Student: The target is a bacterial protein, small redox-active disulfide protein 2. Its site is a patch of strands and loops flanked by helices, and the binder is an antibody Fv.

Target sequence: MKLFKKKEEEKTCCNCNVDAIAEAEKLKSDKGIKILGSGCAKCQALEKAVRTAVEELALDYSIDHITDFAQIASYGVMSTPAIVVDGKVVAYGKVLSVTEVKDILKGI

Starting heavy chain (HC) and light chain (LC): VH: QVQLQESGPGLVKPSETLSLTCTVSGFDHDEFVYHWVRQAPGKGLEWLGVINEFLLKRYNTPFTSRLTISVDTSKNQFSLKLSSVTAADTAVYYCAREEESPLDHWGQGTLVTVSS VL: EIVLTQSPDFQSVTPKEKVTITCRASQSLLILLHWYQQKPDQSPKLLIKHISESVSGIPSRFSGSGSGTDFTLTINSLEAEDAATYYCQQSLGLPFTFGQGTKLEIK

Backbone model:
């Protein structure tokens, strides 16, 4: 939900999509949990739910919150918040509950 | 509350460019994810592409060379251009907006016929 | 791309009966499976999101279930206005894909 007032900047970043996304692809990690989003209220709520779920299941996952939009785009996600587990997008556009996150993590 | 309306020519000649506009209203935030979907007469639904507020775009693979999606945020409009059309591009074209799910709100659709 | 296969293609049903429609995916979708209703000459309308989440304004007789690759839309006590074509749709990956549709008619 970040960048809600950057409409004019959107028009000047056309080449960023190609070069910035390619550079972000080089930096991707295929391990752990990534929370994708700008740090808005929904993104913070998802991060809290994920951290709680990981703690309650006693899992040893690294959890990173990715706010750079080129890195977010490199996952092929068009909307946030999103959650990536071990390099795979498992949900986006929805704030998962602790229970929903636990169910997802158990099935992986 | 969110409303989408497609507009554009209903008839396009083969080899020309199909051009449609979707006008969006009733939204309460500037973040957006807009989609185009089409449906050939009597057939199923085919996703064409997507654009978001960062102007990031993705197109369905068969259309990557012919399809352009753009947005004009000052007019709350987004558009589709499909070049080099053939009769196979005859379809009802829908625009859609993401909310809590990817294709939450749909326009009414507009039939585009490709014919000489 | 992810293929969604619906069953049946067509069903003629009596009002008040229970109807089930299935959707099978070529790979696990987690929660990223949605259902739409399309009446003749109308646009699709979202019925169920994320497998089983209710959508505001949709009658409670519509419910969804499933996991992994197998999903079901259920209409409890069919009404005459439920005659339509139903589609499942996945949002796990681009391109988004739809099932081929299930047409319901009222006897």
């Amino acid at each position: 939900m970040k960048l809600f007032k950057k409409k004019e900047e959107e028009k000047t970043c056309c080449n960023c999509n190609v070069d910035a996304i390619a550079e972000a692809e080089k930096l991707k990690s295929d391990k752990g949990i990534k929370i994708l989003g700008s740090g808005c209220a929904k993104c913070q709520a998802l991060e809290k739910a994920v951290r709680t779920a990981v703690e309650e299941l006693a899992l040893d996952y690294s959890i990173d919150h990715i706010t750079d939009f080129a890195q977010i785009a490199s996952y092929g996600v068009m909307s946030t918040p999103a959650i990536v587990v071990d390099g795979k997008v498992v949900a986006y556009g929805k704030v998962l509950s602790v229970t929903e996150v636990k169910d997802i993590l158990k099935g992986i | 509350q969110v409303q989408l309306q497609e507009s554009g020519p209903g008839l396009v000649k083969p080899s020309e460019t199909l051009s449609l506009t979707c006008t969006v209203s009733g939204f309460d935030h500037d973040e957006f994810v807009y989609h185009w979907v089409r449906q050939a007469p009597g057939k199923g639904l085919e996703w064409l592409g997507v654009i978001n507020e960062f102007l990031l775009k993705r197109y369905n693979t068969p259309f990557t060379s012919r399809l352009t999606i753009s947005v004009d945020t000052s007019k709350n409009q987004f558009s589709l251009k499909l070049s080099s059309v053939t009769a196979a591009d005859t379809a009802v074209y829908y625009c859609a907006r993401e909310e809590e799910s990817p294709l939450d709100h749909w326009g009414q659709g507009t039939l585009v016929t490709v014919s000489s | 791309e992810i293929v969604l296969t619906q069953s049946p293609d067509f069903q003629s049903v009596t009002p008040k009966e229970k109807v089930t429609i299935t959707c099978r995916a070529s790979q696990s979708l987690l929660i990223l499976l949605h259902w739409y209703q399309q009446k003749p000459d109308q646009s699709p309308k979202l019925l169920i999101k994320h497998i089983s989440e209710s959508v505001s304004g949709i009658p409670s007789r519509f419910s969804g279930s499933g996991s992994g690759t197998d999903f079901t839309l259920t209409i409890n006590s069919l009404e005459a206005e439920d005659a339509a074509t139903y589609y499942c749709q996945q949002s796990l990956g681009l391109p988004f894909t739809f099932g081929q549709g299930t047409k319901l008619e009222i006897k």

How do they meet?

Tutor: Numbering each chain sequentially, HC Val33, Val50 and Asn52 gather around target Met78, while the LC lies along target Val90 to Lys94. Every structure and effect here comes from a computed prediction of the interface, not a measurement.

Student: The first variant has aspartate in place of HC Glu53, which has no steady target contact, and tryptophan in place of LC Phe96, which grazes target Tyr92. What happens?

Tutor: It is predicted to bind more weakly, so the starting design remains the parent, our best so far. No reliable binding position emerges, leaving the cause open.

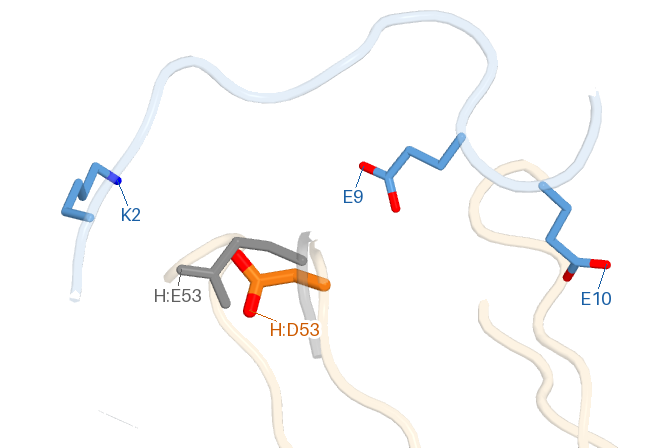
Aspartate in place of HC Glu53 near target Lys2, Glu9 and Glu10, with the old side chain gray, the new orange and the target's residues blue. In every panel, a dashed line is a polar contact in that particular model; the text follows the consensus of the predictions, so the two can differ.

Student: And that same aspartate with glycine in place of HC Leu55, which also lacks a steady partner?

Tutor: Predicted affinity is lower, and the parent stays. The complex is again uncertain. Both variants share HC Asp53, making it a suspect, though it never appears alone.

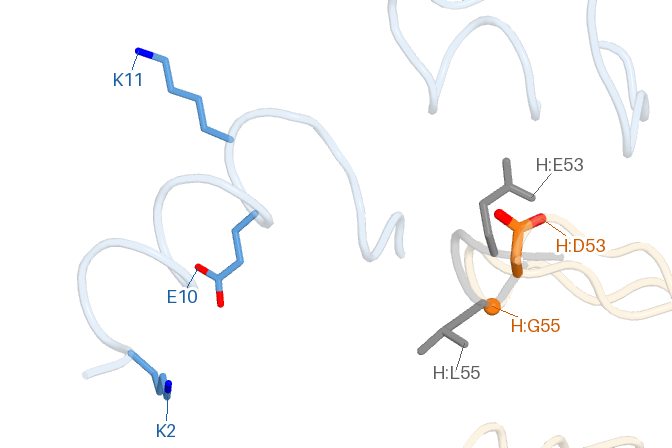
Glycine in place of HC Leu55 and aspartate in place of HC Glu53, with target Lys2, Glu10 and Lys11.

Student: Now HC Gly55 comes with proline in place of HC His29, threonine in place of HC Lys57 and phenylalanine in place of LC Leu94. His29 has no lasting contact, Lys57 brushes target Met78, and Leu94 brushes target Gly76 and Met78.

Tutor: This variant is predicted to bind more tightly and becomes the parent. The binder shifts: LC Phe94 rests against target Met78, HC Glu100 reaches target Gly93, HC Ser101 meets target Tyr92, and HC Val33 leaves target Ser79. An aromatic ring suits methionine and may contribute, but the four substitutions cannot be separated.

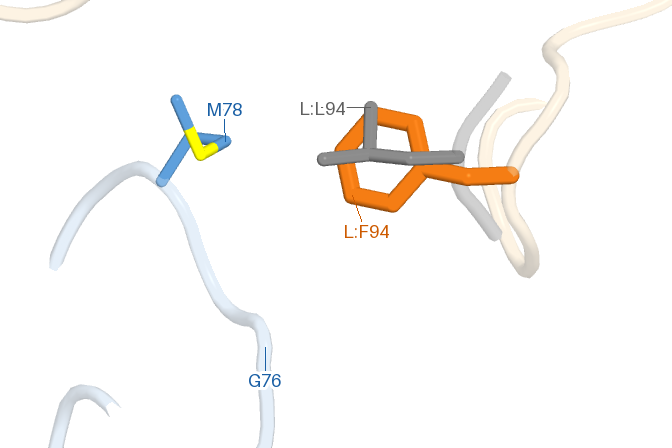
Phenylalanine in place of LC Leu94, with target Gly76 and Met78.

Student: What about asparagine in place of HC Glu100, which lies against target Gly93 and Lys94, and valine in place of LC Leu32, which touches target Tyr92?

Tutor: Predicted affinity decreases sharply, and neither is kept. There is no dependable model of the complex, but both side chains are shorter and may no longer reach their partners.

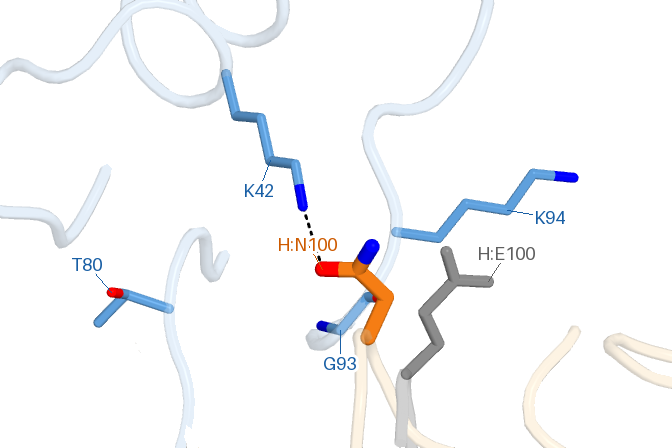
Asparagine in place of HC Glu100, with target Lys42, Thr80, Gly93 and Lys94.

Student: Suppose isoleucine goes in place of that LC Leu32, and arginine in place of LC Glu53, which forms a salt bridge with target Lys94 but sits near target Glu100?

Tutor: That is expected to hurt, so the parent stands. LC Ile32 touches target Ala91 and Tyr92, and a shift brings HC Phe54 onto target Phe4. LC Arg53 pairs with target Glu100 but faces the positive Lys94. Pairing with the lysine may matter more, although the isoleucine could also be responsible.

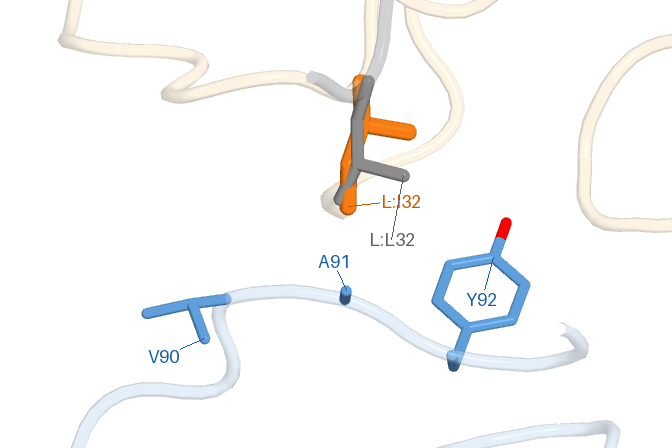
Isoleucine in place of LC Leu32, with target Val90, Ala91 and Tyr92.

Student: Next, histidine returns in place of HC Pro29, with leucine in place of HC Tyr34. Neither parent residue consistently touches the target.

Tutor: The pair is predicted to be strongly deleterious and is dropped, with no clear docking position. Contacts don't explain this. Since the starting design accommodates His29, Tyr34 may matter for supporting the first HC loop.

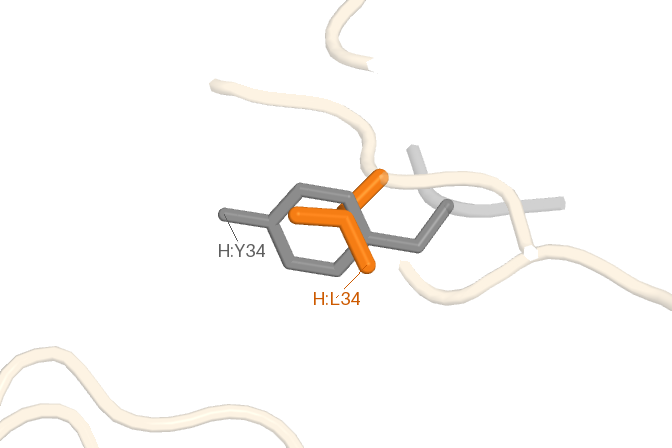
Leucine in place of HC Tyr34, with no target residue close enough to draw.

Student: What does phenylalanine do in place of both LC Leu30 and Leu32, which rest on target Val90 and Tyr92 respectively?

Tutor: It is predicted to be roughly neutral, and the leucines stay. LC Phe30 reaches target Leu96, Glu100 and Ile104, and LC Phe32 meets target Ala91. As the binder moves, LC Ile31 gains target Lys94, but the third HC loop loses contacts with target Gly93 and Tyr92. Gains and losses plausibly cancel.

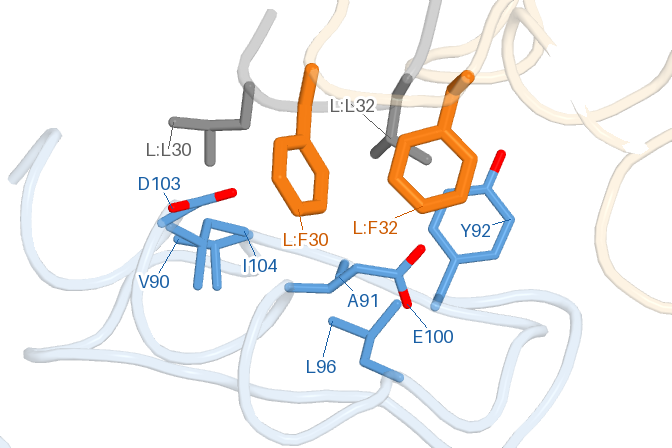
Phenylalanine in place of LC Leu30 and Leu32, with target residues including Val90, Ala91, Tyr92 and Ile104.

Student: Take glutamate in place of HC Val33 and aspartate in place of HC Leu56. Both originals touch target Met78, and the leucine also touches target Cys13.

Tutor: Predicted affinity is much lower, so the parent is unchanged. The variant cannot be placed reliably. Burying two charges beside a nonpolar methionine is probably costly, because they give up water without gaining a partner.

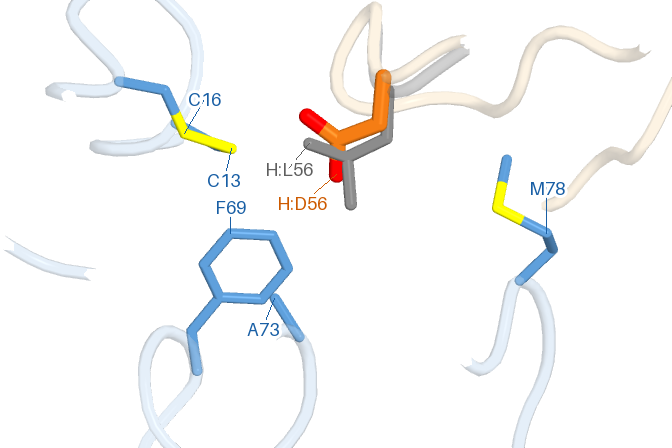
Aspartate in place of HC Leu56, overlaid on the parent's pose, with target residues including Cys13, Ala73 and Met78.

Student: HC Asn52 touches target Met78 and hydrogen-bonds to its backbone. What if histidine takes its place, with tyrosine in place of LC Glu53, the partner of target Lys94?

Tutor: This variant is predicted to bind far more weakly and is set aside. Its geometry is unresolved, but tyrosine cannot form the salt bridge, and a bulkier histidine may spoil the hydrogen bond.

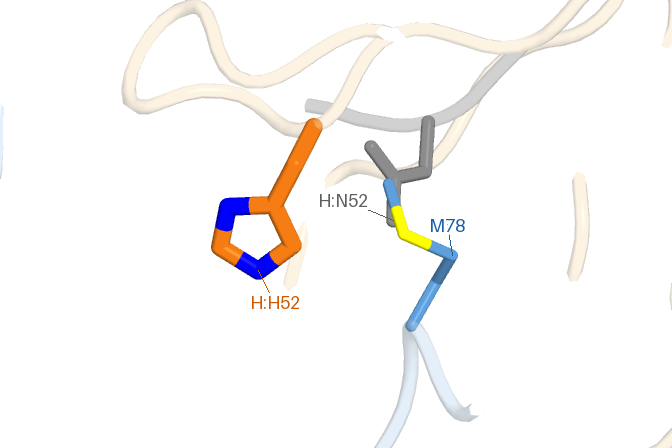
Histidine in place of HC Asn52, with target Met78.

Student: How about tryptophan in place of LC Phe94, which lies on target Met78, and tyrosine in place of LC Phe96, which skims target Tyr92?

Tutor: They are expected to hurt badly, and both phenylalanines remain. No convincing complex appears. Space may be limited here: both variants that enlarge LC Phe96 lose predicted affinity, though each carries another substitution.

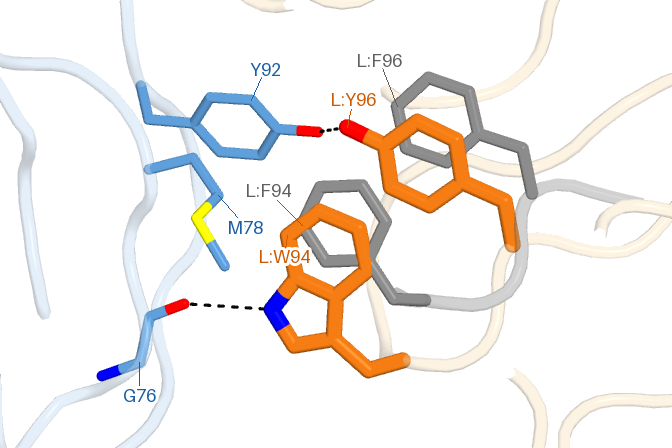
Tryptophan in place of LC Phe94 and tyrosine in place of LC Phe96, with target Gly76, Met78 and Tyr92.

Student: And leucine in place of HC Asn52, the backbone partner of target Met78, with glutamate in place of HC Leu56, which contacts target Cys13 and Met78?

Tutor: Predicted affinity decreases greatly, and the parent holds. The arrangement is uncertain, but leucine's side chain cannot hydrogen-bond and glutamate puts charge into a nonpolar contact, so either could be the cause.

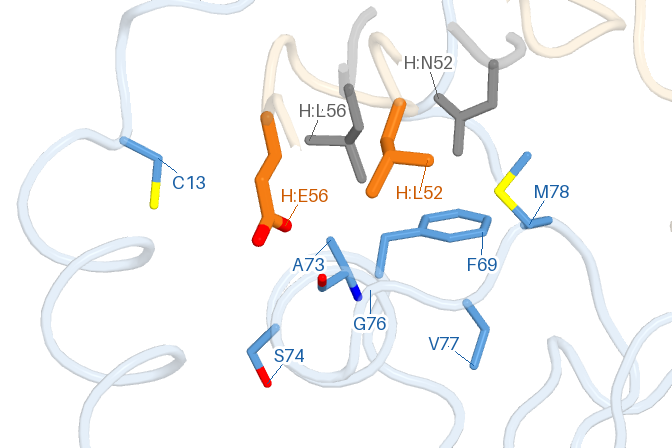
Glutamate in place of HC Leu56 and leucine in place of HC Asn52, with target residues including Cys13, Ala73 and Met78.

Student: Then comes serine in place of HC Pro102 and alanine in place of HC Asp104. Both sit in the third HC loop, without steady target contacts in the parent.

Tutor: Predicted affinity is much higher, making this the new parent. Neither new residue holds onto the target, but the binder resettles. LC Ser91 gains a hydrogen bond to target Tyr92, while HC Glu100 loses target Gly93 and LC Phe94 loses target Met78. Those contacts hardly explain so large an effect. Perhaps shedding a rigid proline, a charge or both lets the loop sit better.

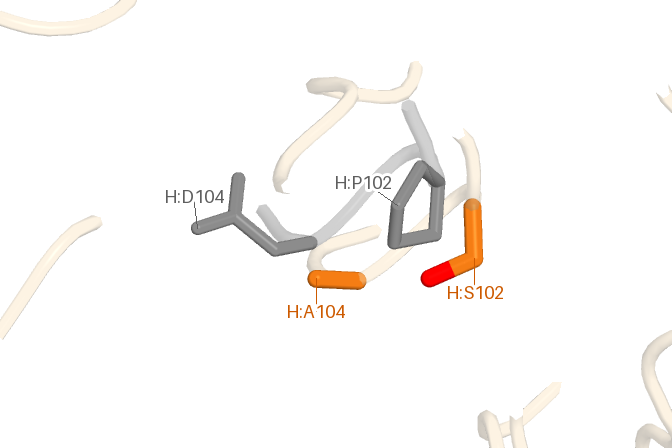
Serine in place of HC Pro102 and alanine in place of HC Asp104, with no target residue near enough to show.

Student: What of aspartate in place of HC Phe54, which leans on target Phe69, and arginine in place of HC Glu100, which lies against target Lys94?

Tutor: Together they are predicted to be highly deleterious and are not carried forward. With no trustworthy pose, I can only infer a lost aromatic contact, repulsion between arginine and lysine, or both.

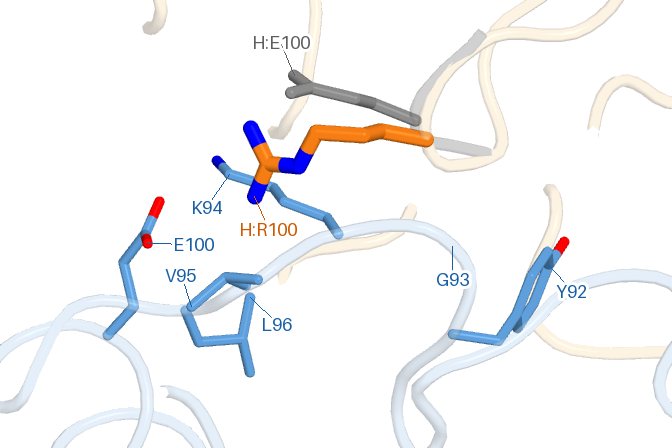
Arginine in place of HC Glu100, overlaid on the parent's pose, with target residues including Tyr92, Gly93 and Lys94.

Student: Consider valine in place of LC Leu29 and glutamate in place of LC Gly93. Neither original has a regular target partner.

Tutor: Predicted affinity increases, and both join the parent. LC Glu93 forms a salt bridge with target Lys88, and a shift sets LC Leu92 against target Val90. The charge pair is the likeliest reason, though LC Val29, still without steady contact, could act indirectly.

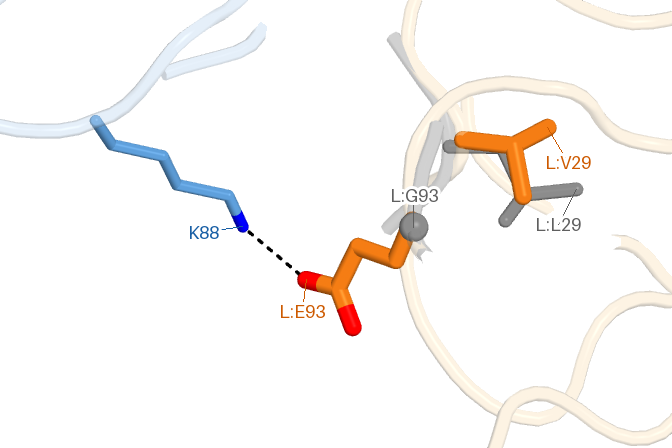
Glutamate in place of LC Gly93 and valine in place of LC Leu29, with target Lys88.

Student: What about aspartate in place of HC Val33, which touches target Met78, and glycine in place of LC Ser28, which just reaches target Gly107?

Tutor: That variant is predicted to bind much more weakly and is discarded. HC Asp33 hydrogen-bonds to target Ser79, LC Gly28 has no stable contact, and a shift returns LC Phe94 to target Met78. The new bond probably cannot repay the valine's lost packing, which fits the earlier glutamate result there, though neither variant isolates this position.

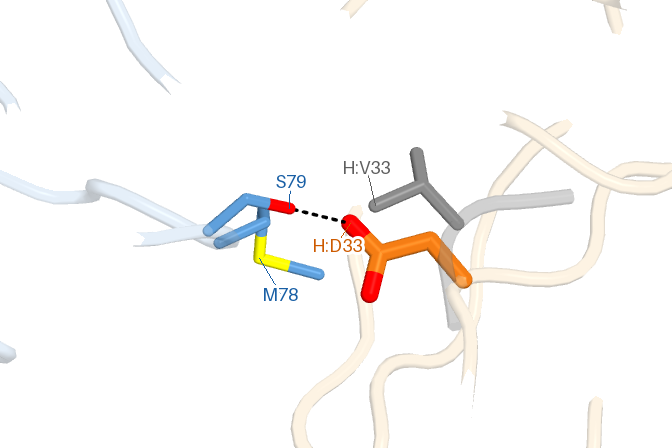
Aspartate in place of HC Val33, with target Met78 and Ser79.

Student: Which design comes out best overall?

Tutor: The current parent, predicted to bind far more tightly than the start. It carries HC Pro29, Gly55, Thr57, Ser102 and Ala104, with LC Val29, Glu93 and Phe94.

Final sequences: VH: QVQLQESGPGLVKPSETLSLTCTVSGFDPDEFVYHWVRQAPGKGLEWLGVINEFGLTRYNTPFTSRLTISVDTSKNQFSLKLSSVTAADTAVYYCAREEESSLAHWGQGTLVTVSS VL: EIVLTQSPDFQSVTPKEKVTITCRASQSVLILLHWYQQKPDQSPKLLIKHISESVSGIPSRFSGSGSGTDFTLTINSLEAEDAATYYCQQSLEFPFTFGQGTKLEIK

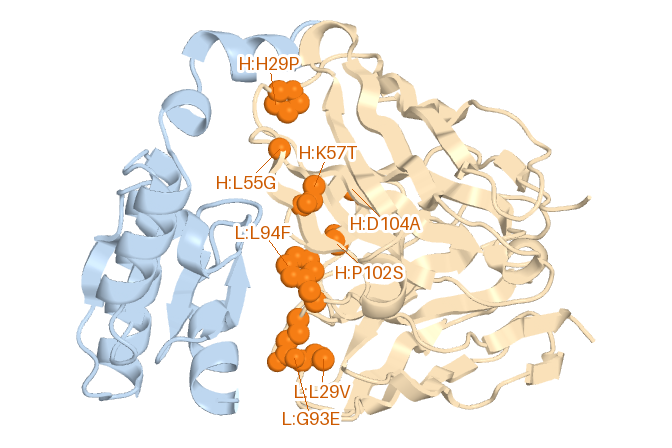
The whole final complex, with the target pale blue, the binder pale orange and side chains that differ from the start as orange spheres.

Student: So what does this target want from a binder?

Tutor: The predictions favor a largely nonpolar cradle for target Met78, built from HC Val33, Val50 and Leu56, with HC Arg58 alongside and HC Asn52 bonding to the methionine's backbone. They also favor aromatic HC Phe54 against target Phe69 and Lys11, LC Leu30 and Leu92 over target Val90, and LC Ile31 against target Ile104. Two small residues meet target Tyr92: HC Ser101 by packing and LC Ser91 through a backbone hydrogen bond.

Acidic side chains appear to belong beside the lysines, with LC Glu53 and HC Glu100 at target Lys94, and LC Glu93 at target Lys88. Loop positions without direct contacts, such as HC 102 and 104, can matter greatly too.

Because the substitutions come in groups, individual lessons are tentative. Still, the predictions argue against acids around target Met78, positive charge beside target Lys94, replacing HC Asn52 or Tyr34, and enlarging the rings at LC 94 and 96.